# Reading a minibinder interface on ribosomal protein L33

The starting design was a helical minibinder of 84 residues, set against the strands and loops of 50S ribosomal protein L33 from the Parcubacteria group.

Target sequence: MKISELPTGQCSVILAFTNGEKRRVSGKITEKRGIKYLIARQSPKKSFGPGTQVLWNRNETKKGGTK

Starting design: SEKELQRRFFNLMNILSKSQRRKLERTLEKHGGDMMKLSDVVYDIKTKSKSKKRREAADKLLNIFKEQSQDMIESLLKKFFASQ

The structures and binding effects described here are model predictions, and experiments might show something different.

On the binder's helix 3, Met35 and Met36 lay against a largely hydrophobic target patch that included Tyr37, Ile39 and Phe48. Binder Asp40 formed salt bridges with target Lys32 and Arg33, and binder Asp44 also paired with that arginine. Lys66, on helix 4, rested against target Ile35 and Pro50. On helix 5, Gln70 met target Phe48, and Asp71 met target Phe17 and Thr18.

Each trial applied a pair of swaps to the best design so far, called the baseline, and was judged against it.

## Helix 5 and the binder's loops

Trial 1 combined F65L with D71E and was predicted to impair binding severely. Phe65, on helix 4, had only grazed target Pro50 and Gly51, whereas binder Asp71 had hydrogen-bonded to the side chain and backbone of target Thr18. Glutamate keeps the charge but reaches farther, which may have spoiled that fit. The variant could not be placed reliably on the target, so the cause stayed uncertain.

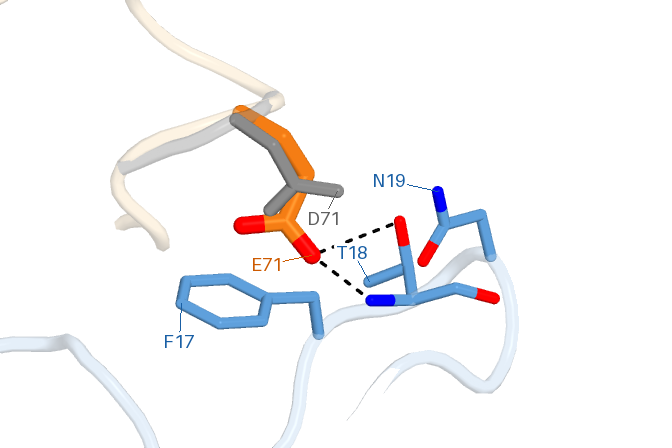
D71E near target Phe17, Thr18 and Asn19, with the old side chain gray, the new one orange and target residues blue. The close-ups each come from a single predicted structure, whose polar contacts are dashed; some don't hold up in repeat predictions, and the text doesn't count them.

Trial 2, D34N with Q70I, ranked better. In the loop before helix 3, Asn34 kept the hydrogen bond to target Ser47 and added one to the backbone of target Lys45. The backbones of binder Gly32 and Gly33 also bonded to target Lys46 and Ser47, respectively. Binder Ile70 gave up glutamine's hydrogen bonds but stayed against target Phe48, a natural partner for a nonpolar side chain. Either swap could have helped, and both entered the baseline.

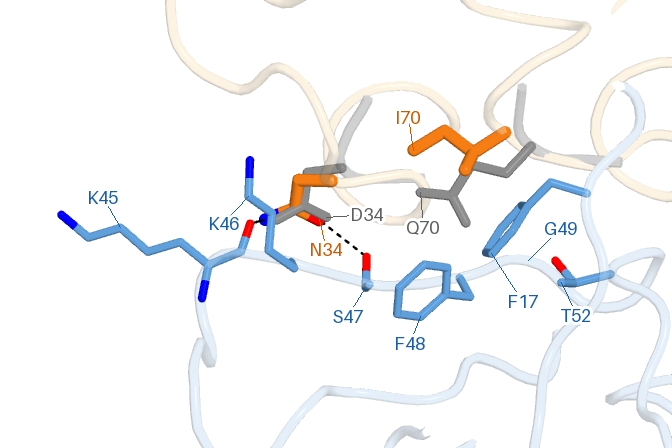
Q70I and D34N with target Phe17, Lys45, Ser47 and Phe48.

Q68Y and S69G, in trial 3, ranked far worse. Both lay in the loop before helix 5 and made only glancing contact around target Gly51, before and after. The contacts did not explain the drop, though glycine may have loosened the loop.

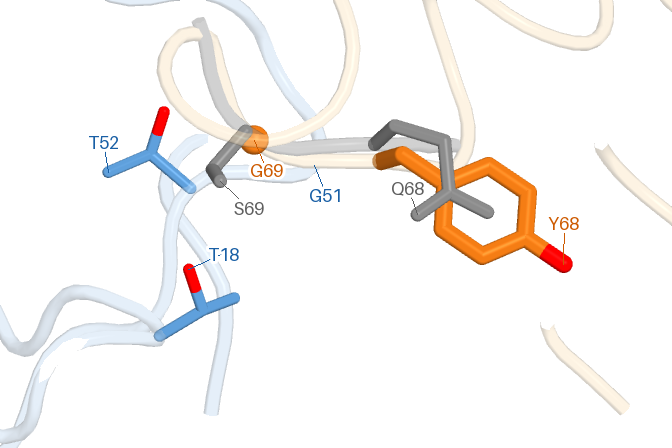
S69G and Q68Y beside target Thr18, Gly51 and Thr52.

Trial 4 introduced N34R and L62F, which were predicted to impair binding greatly. Binder Asn34 had bonded to target Lys45 and Ser47, and Leu62 on helix 4 had touched target Ile35. No dependable complex emerged. Arginine may have been repelled by the target's nearby lysines, or phenylalanine may have been too bulky.

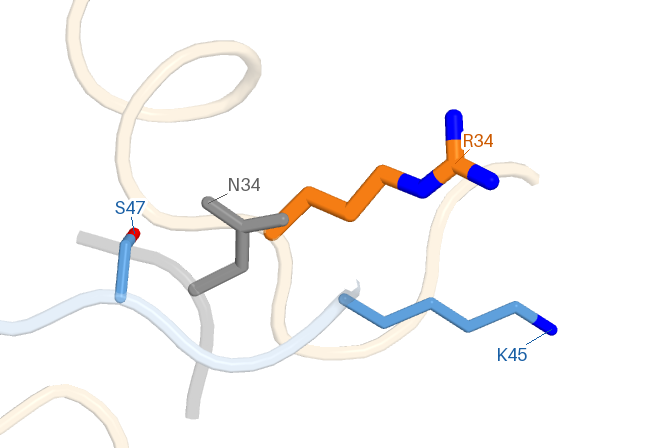
N34R next to target Lys45 and Ser47.

In trial 5, G33D with D71E ranked far worse. Binder Gly33 had paired backbone to backbone with target Ser47, and glycine can adopt shapes that aspartate resists. The new contacts could not be established. D71E had now appeared in two poor variants, although never alone.

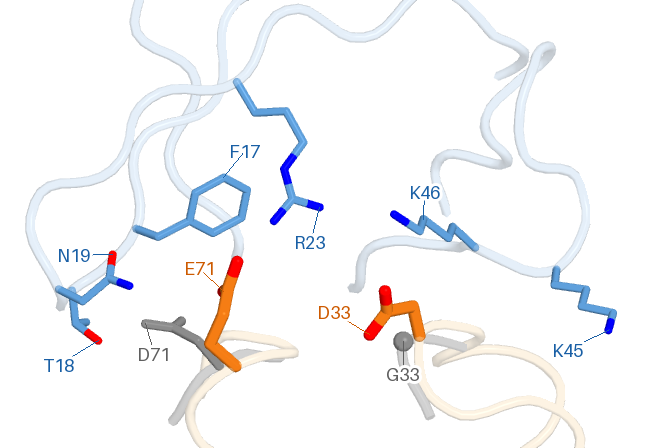
D71E and G33D with target Phe17, Thr18, Lys45 and Lys46.

## Helices 3 and 4 and their neighbours

Trial 6 paired K66A with S69G, and predicted binding was much worse. Binder Ala66 kept the backbone hydrogen bond to target Gly51 but lost the packing against target Ile35 and Pro50. The salt bridge from binder Asp44 also disappeared. Lysine's long hydrocarbon stem probably supplied useful surface, though the loop glycine could also have been responsible.

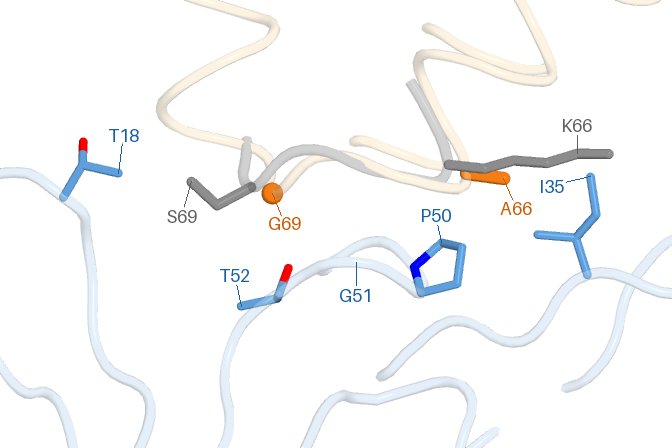
K66A and S69G among target Thr18, Ile35, Pro50 and Gly51.

Y43R and E67K ranked far worse in trial 7. Tyr43, on helix 3, had leaned on target Arg33, while Glu67, on helix 4, had just brushed target Lys2. The variant's placement was unresolved, but both swaps put positive charge at positions that had faced basic residues, making repulsion plausible.

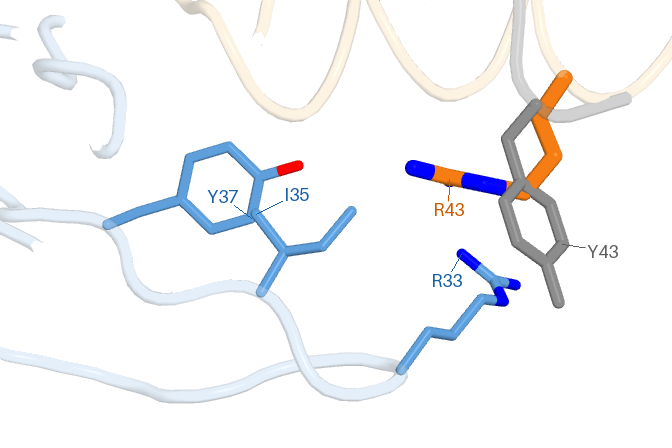
Y43R beside target Arg33, Ile35 and Tyr37.

Trial 8, T27I with N34D, was predicted to impair binding sharply. Position 27, on helix 2, had no lasting target contact with either side chain. Restoring binder Asp34 kept the bond to target Ser47 but removed the contacts with target Lys45, along with the backbone bonds from binder Gly32 and Gly33. This suggested that the loop's attachment mattered, although an indirect effect of Ile27 remained possible.

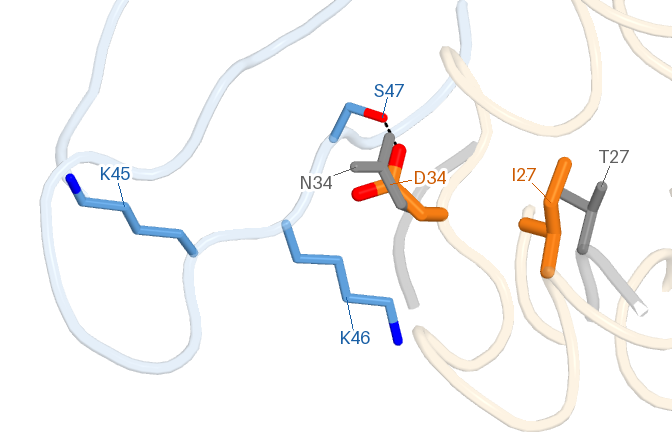
N34D and T27I, shown with target Lys45, Lys46 and Ser47.

With D40E and D71R, trial 9 ranked far worse. Binder Asp40 had bridged target Lys32 and Arg33, and the longer glutamate might have fitted them poorly. At binder position 71, a large cation replaced a small hydrogen-bond acceptor beside target Thr18. There was no trustworthy structure to distinguish these explanations.

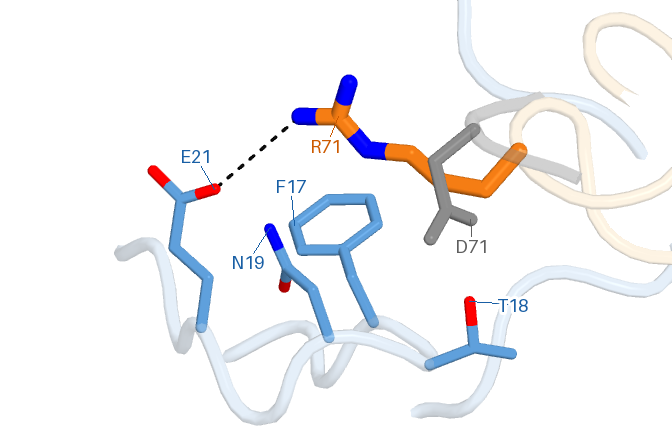
D71R near target Phe17, Thr18, Asn19 and Glu21.

Trial 10 brought in Y43W and I70W and was predicted to bind much worse. Binder Trp43 still lay against target Arg33, and binder Trp70 reached target Phe17 as well as Phe48. However, binder Met35 lost target Phe48, and binder Asp44 lost its salt bridge. The large rings may have gained surface at the cost of shifting their neighbours.

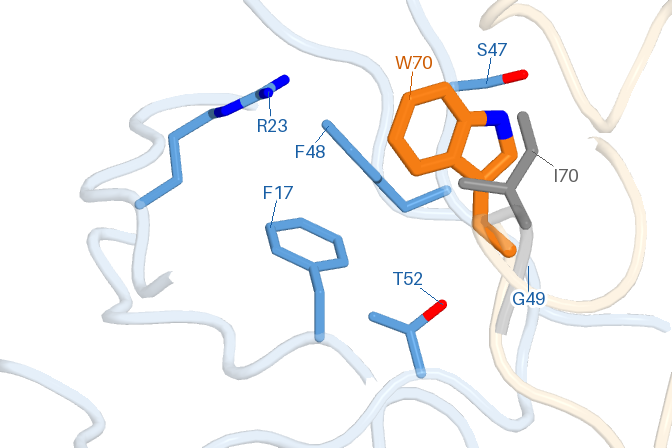
I70W among target Phe17, Phe48 and Thr52.

M35T with Y43F, in trial 11, ranked far worse. Binder Met35 had covered target Phe48 and Gly49 while its backbone bonded to target Ser47. Short, branched threonine would probably fill that space poorly, and Y43F removed a hydroxyl group. With the binding arrangement uncertain, neither swap could be singled out.

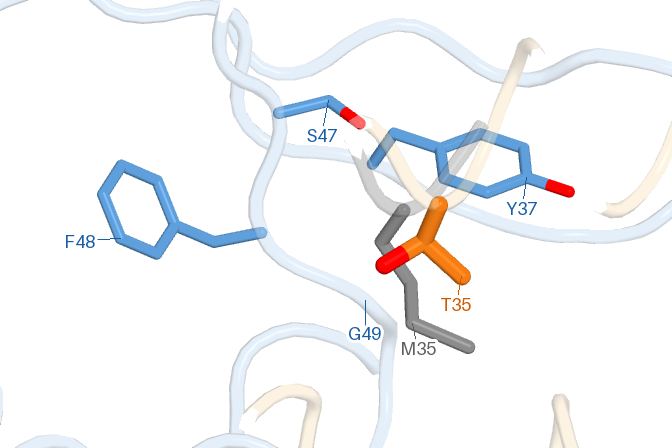
M35T beside target Tyr37, Ser47, Phe48 and Gly49.

## The loop facing target Phe17 and Thr18

Trial 12 combined N34S and S69D and was predicted to improve binding. Binder Ser34 kept the bond to target Ser47 but let go of Lys45. Where binder Ser69 had hardly reached the target, Asp69 nestled against Phe17 and Thr52 and hydrogen-bonded to the side chain and backbone of Thr18. Binder Asp71 shifted to target Asn19, and binder Ile70 gained target Phe17. A short carboxylate suits hydroxyl and backbone NH donors, so this wider network plausibly drove the gain, though it was not tested separately. Both swaps joined the baseline.

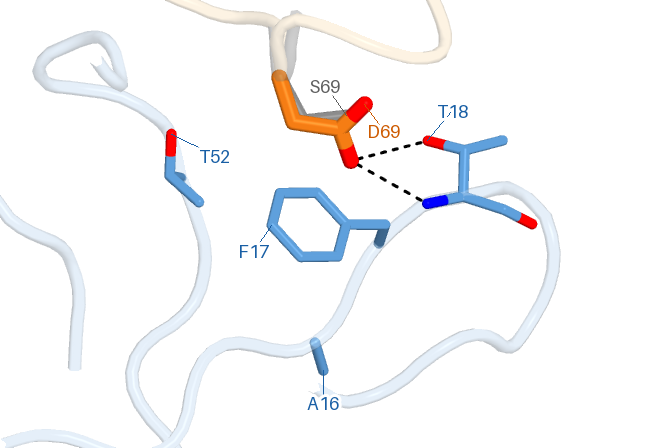
S69D with target Ala16, Phe17, Thr18 and Thr52.

S34Y and D69I ranked far worse in trial 13, which yielded no reliable model of the complex. An isoleucine side chain cannot reproduce aspartate's hydrogen bonds to target Thr18, and tyrosine may have been too large for serine's place beside target Ser47.

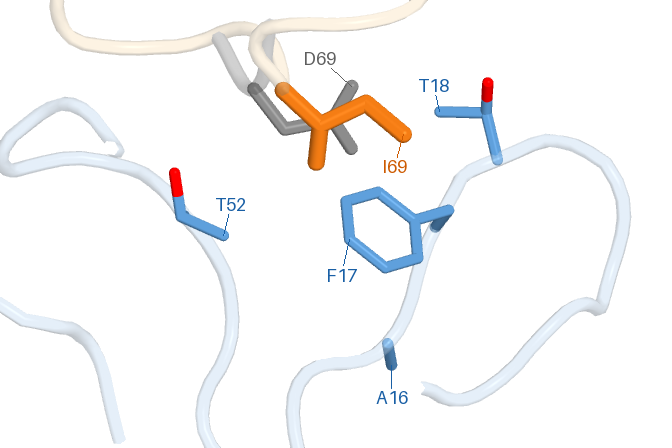
D69I near target Ala16, Phe17, Thr18 and Thr52.

Trial 14, Y43V with D69Y, was predicted to bind far worse. Binder Val43 stayed in touch with target Arg33. Binder Tyr69 spread across target Ala16, Phe17, Thr18, Thr52 and Gln53, but the hydrogen bonds to Thr18 vanished, as did those from binder Asp71 to target Asn19. Broader contact apparently could not replace the polar network, although the smaller residue at 43 may have contributed.

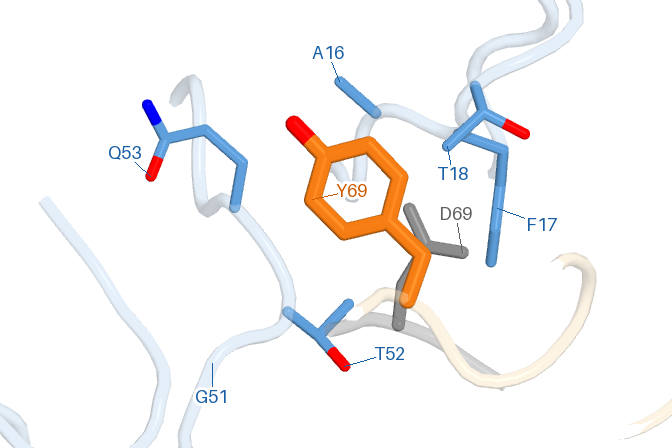
D69Y among target Ala16, Phe17, Thr18, Thr52 and Gln53.

In trial 15, S34D and D69G were predicted to impair binding heavily. Binder Asp34 still bonded to target Ser47, but binder Gly69 merely skimmed target Gly51 and Thr52. The hydrogen bonds from binder positions 69 and 71 to target Thr18 and Asn19 were again lost, a likely cost alongside any effect of Asp34.

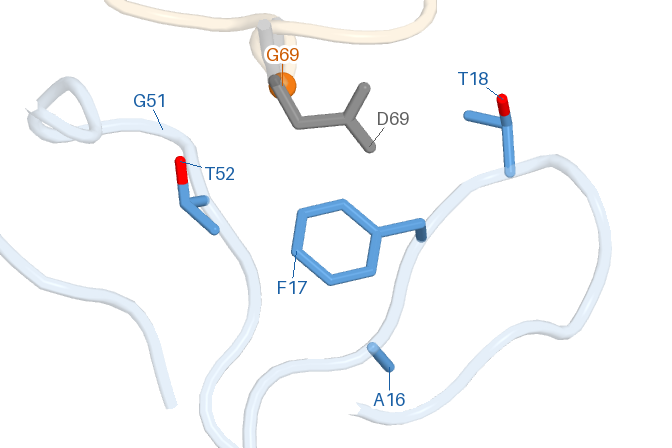
D69G beside target Phe17, Thr18, Gly51 and Thr52.

## Helix 5 and the surrounding contacts

Trial 16, K66H with I70N, ranked worse. Binder His66 preserved lysine's contacts with target Ile35, Pro50 and Gly51. Binder Asn70 made hydrogen bonds to target Ser47, Gly49 and Thr52 and kept Phe48, but lost Phe17. Elsewhere, binder Asp44 lost its salt bridge and binder Leu62 left target Ile35. Burying a polar group means stripping away water, a cost the new bonds may not have repaid.

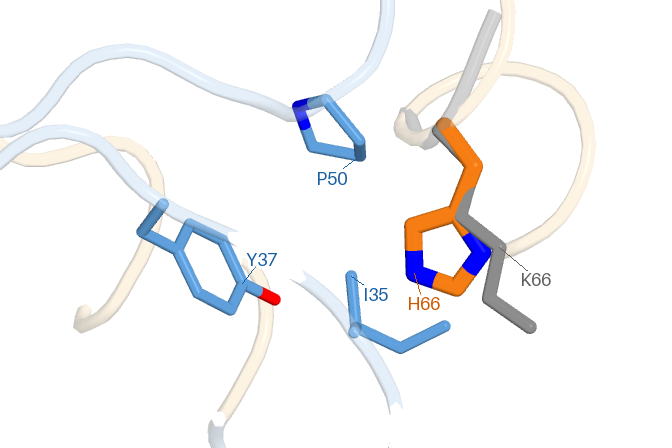
K66H next to target Ile35, Tyr37 and Pro50.

E67Y with D71N was predicted to bind worse in trial 17. Binder Tyr67 remained as peripheral as the glutamate had been. Binder Asn71 bonded to the side chains of target Asn19 and Glu21, but no longer to the Asn19 backbone. That loss may have mattered, as may the separation of binder Asp44 and Leu62 from their partners.

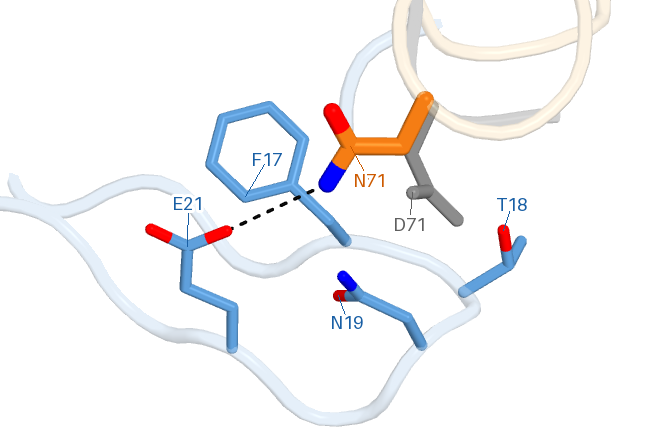
D71N with target Phe17, Thr18, Asn19 and Glu21.

Trial 18 made the swaps D44H and I70A and ranked far worse. The first removed the negative charge paired with target Arg33, and the second trimmed the side chain lying against target Phe17 and Phe48. Either loss could have hurt, but the modelled complex was too uncertain to tell.

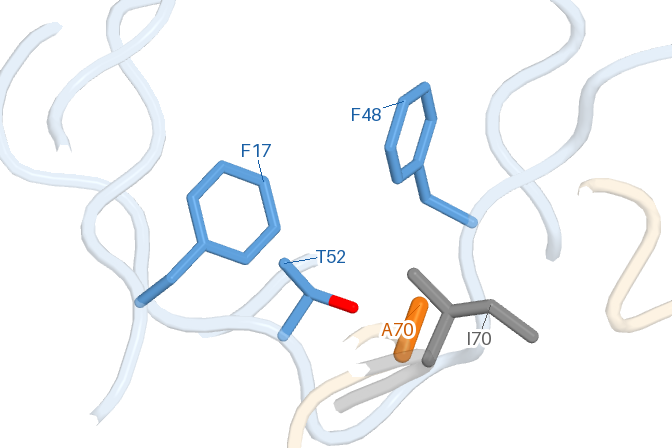
I70A near target Phe17, Phe48 and Thr52.

G33L and I70L, in trial 19, were predicted to impair binding severely. The variant had no well-defined position on the target. Leucine at binder position 33 may have distorted the backbone pairing with target Ser47. At binder position 70, it kept the nonpolar character but changed the branching beside the target's phenylalanines.

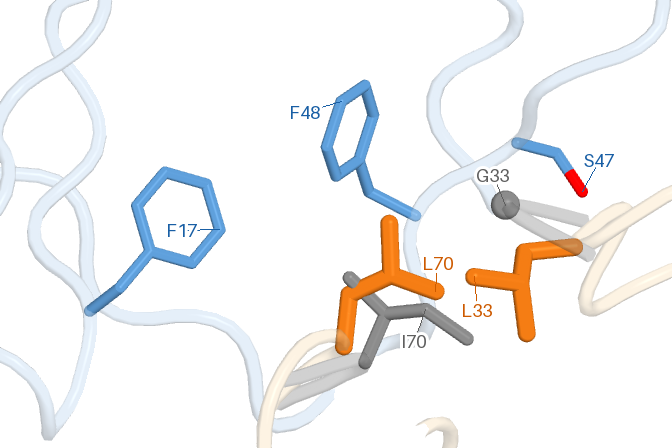
I70L and G33L with target Phe17, Ser47 and Phe48.

## The interface as a whole

The best design came from trial 12. It differed from the start by D34S, S69D and Q70I, ranked far better, and had a confidently predicted interface.

Final design: SEKELQRRFFNLMNILSKSQRRKLERTLEKHGGSMMKLSDVVYDIKTKSKSKKRREAADKLLNIFKEQDIDMIESLLKKFFASQ

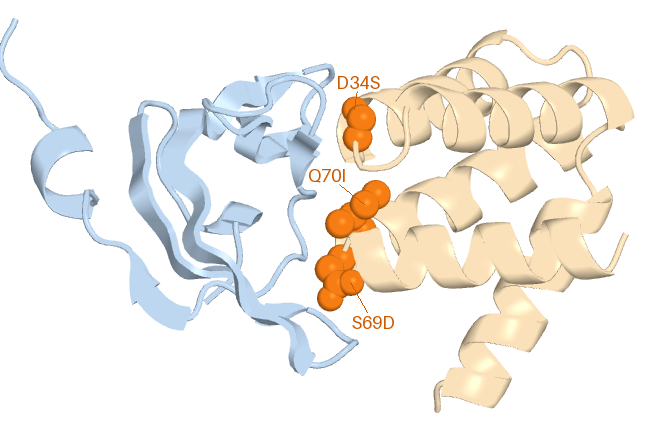
The final complex, with the target pale blue, the binder pale orange and side chains that differ from the start as orange spheres.

Because the swaps came in pairs, the preferences at single positions remained inferences. The predictions favored nonpolar packing: binder Met35 and Met36 around target Tyr37, binder Leu62 and the stem of Lys66 against target Ile35, and a medium-sized isoleucine at binder position 70 against target Phe17 and Phe48. Opposite target Lys32 and Arg33, they favored keeping aspartates at binder positions 40 and 44, with Tyr43 alongside.

At the edges, they favored small residues with well-placed hydrogen bonds: binder Gly33 and a neutral serine or asparagine at 34 beside target Ser47, and aspartates at binder positions 69 and 71 facing target Thr18 and Asn19. They argued against adding positive charge near the target's basic residues, crowding the loops or position 70 with bulky side chains, placing glycine at 69, or cutting back the binder's packing side chains at 35, 66 and 70.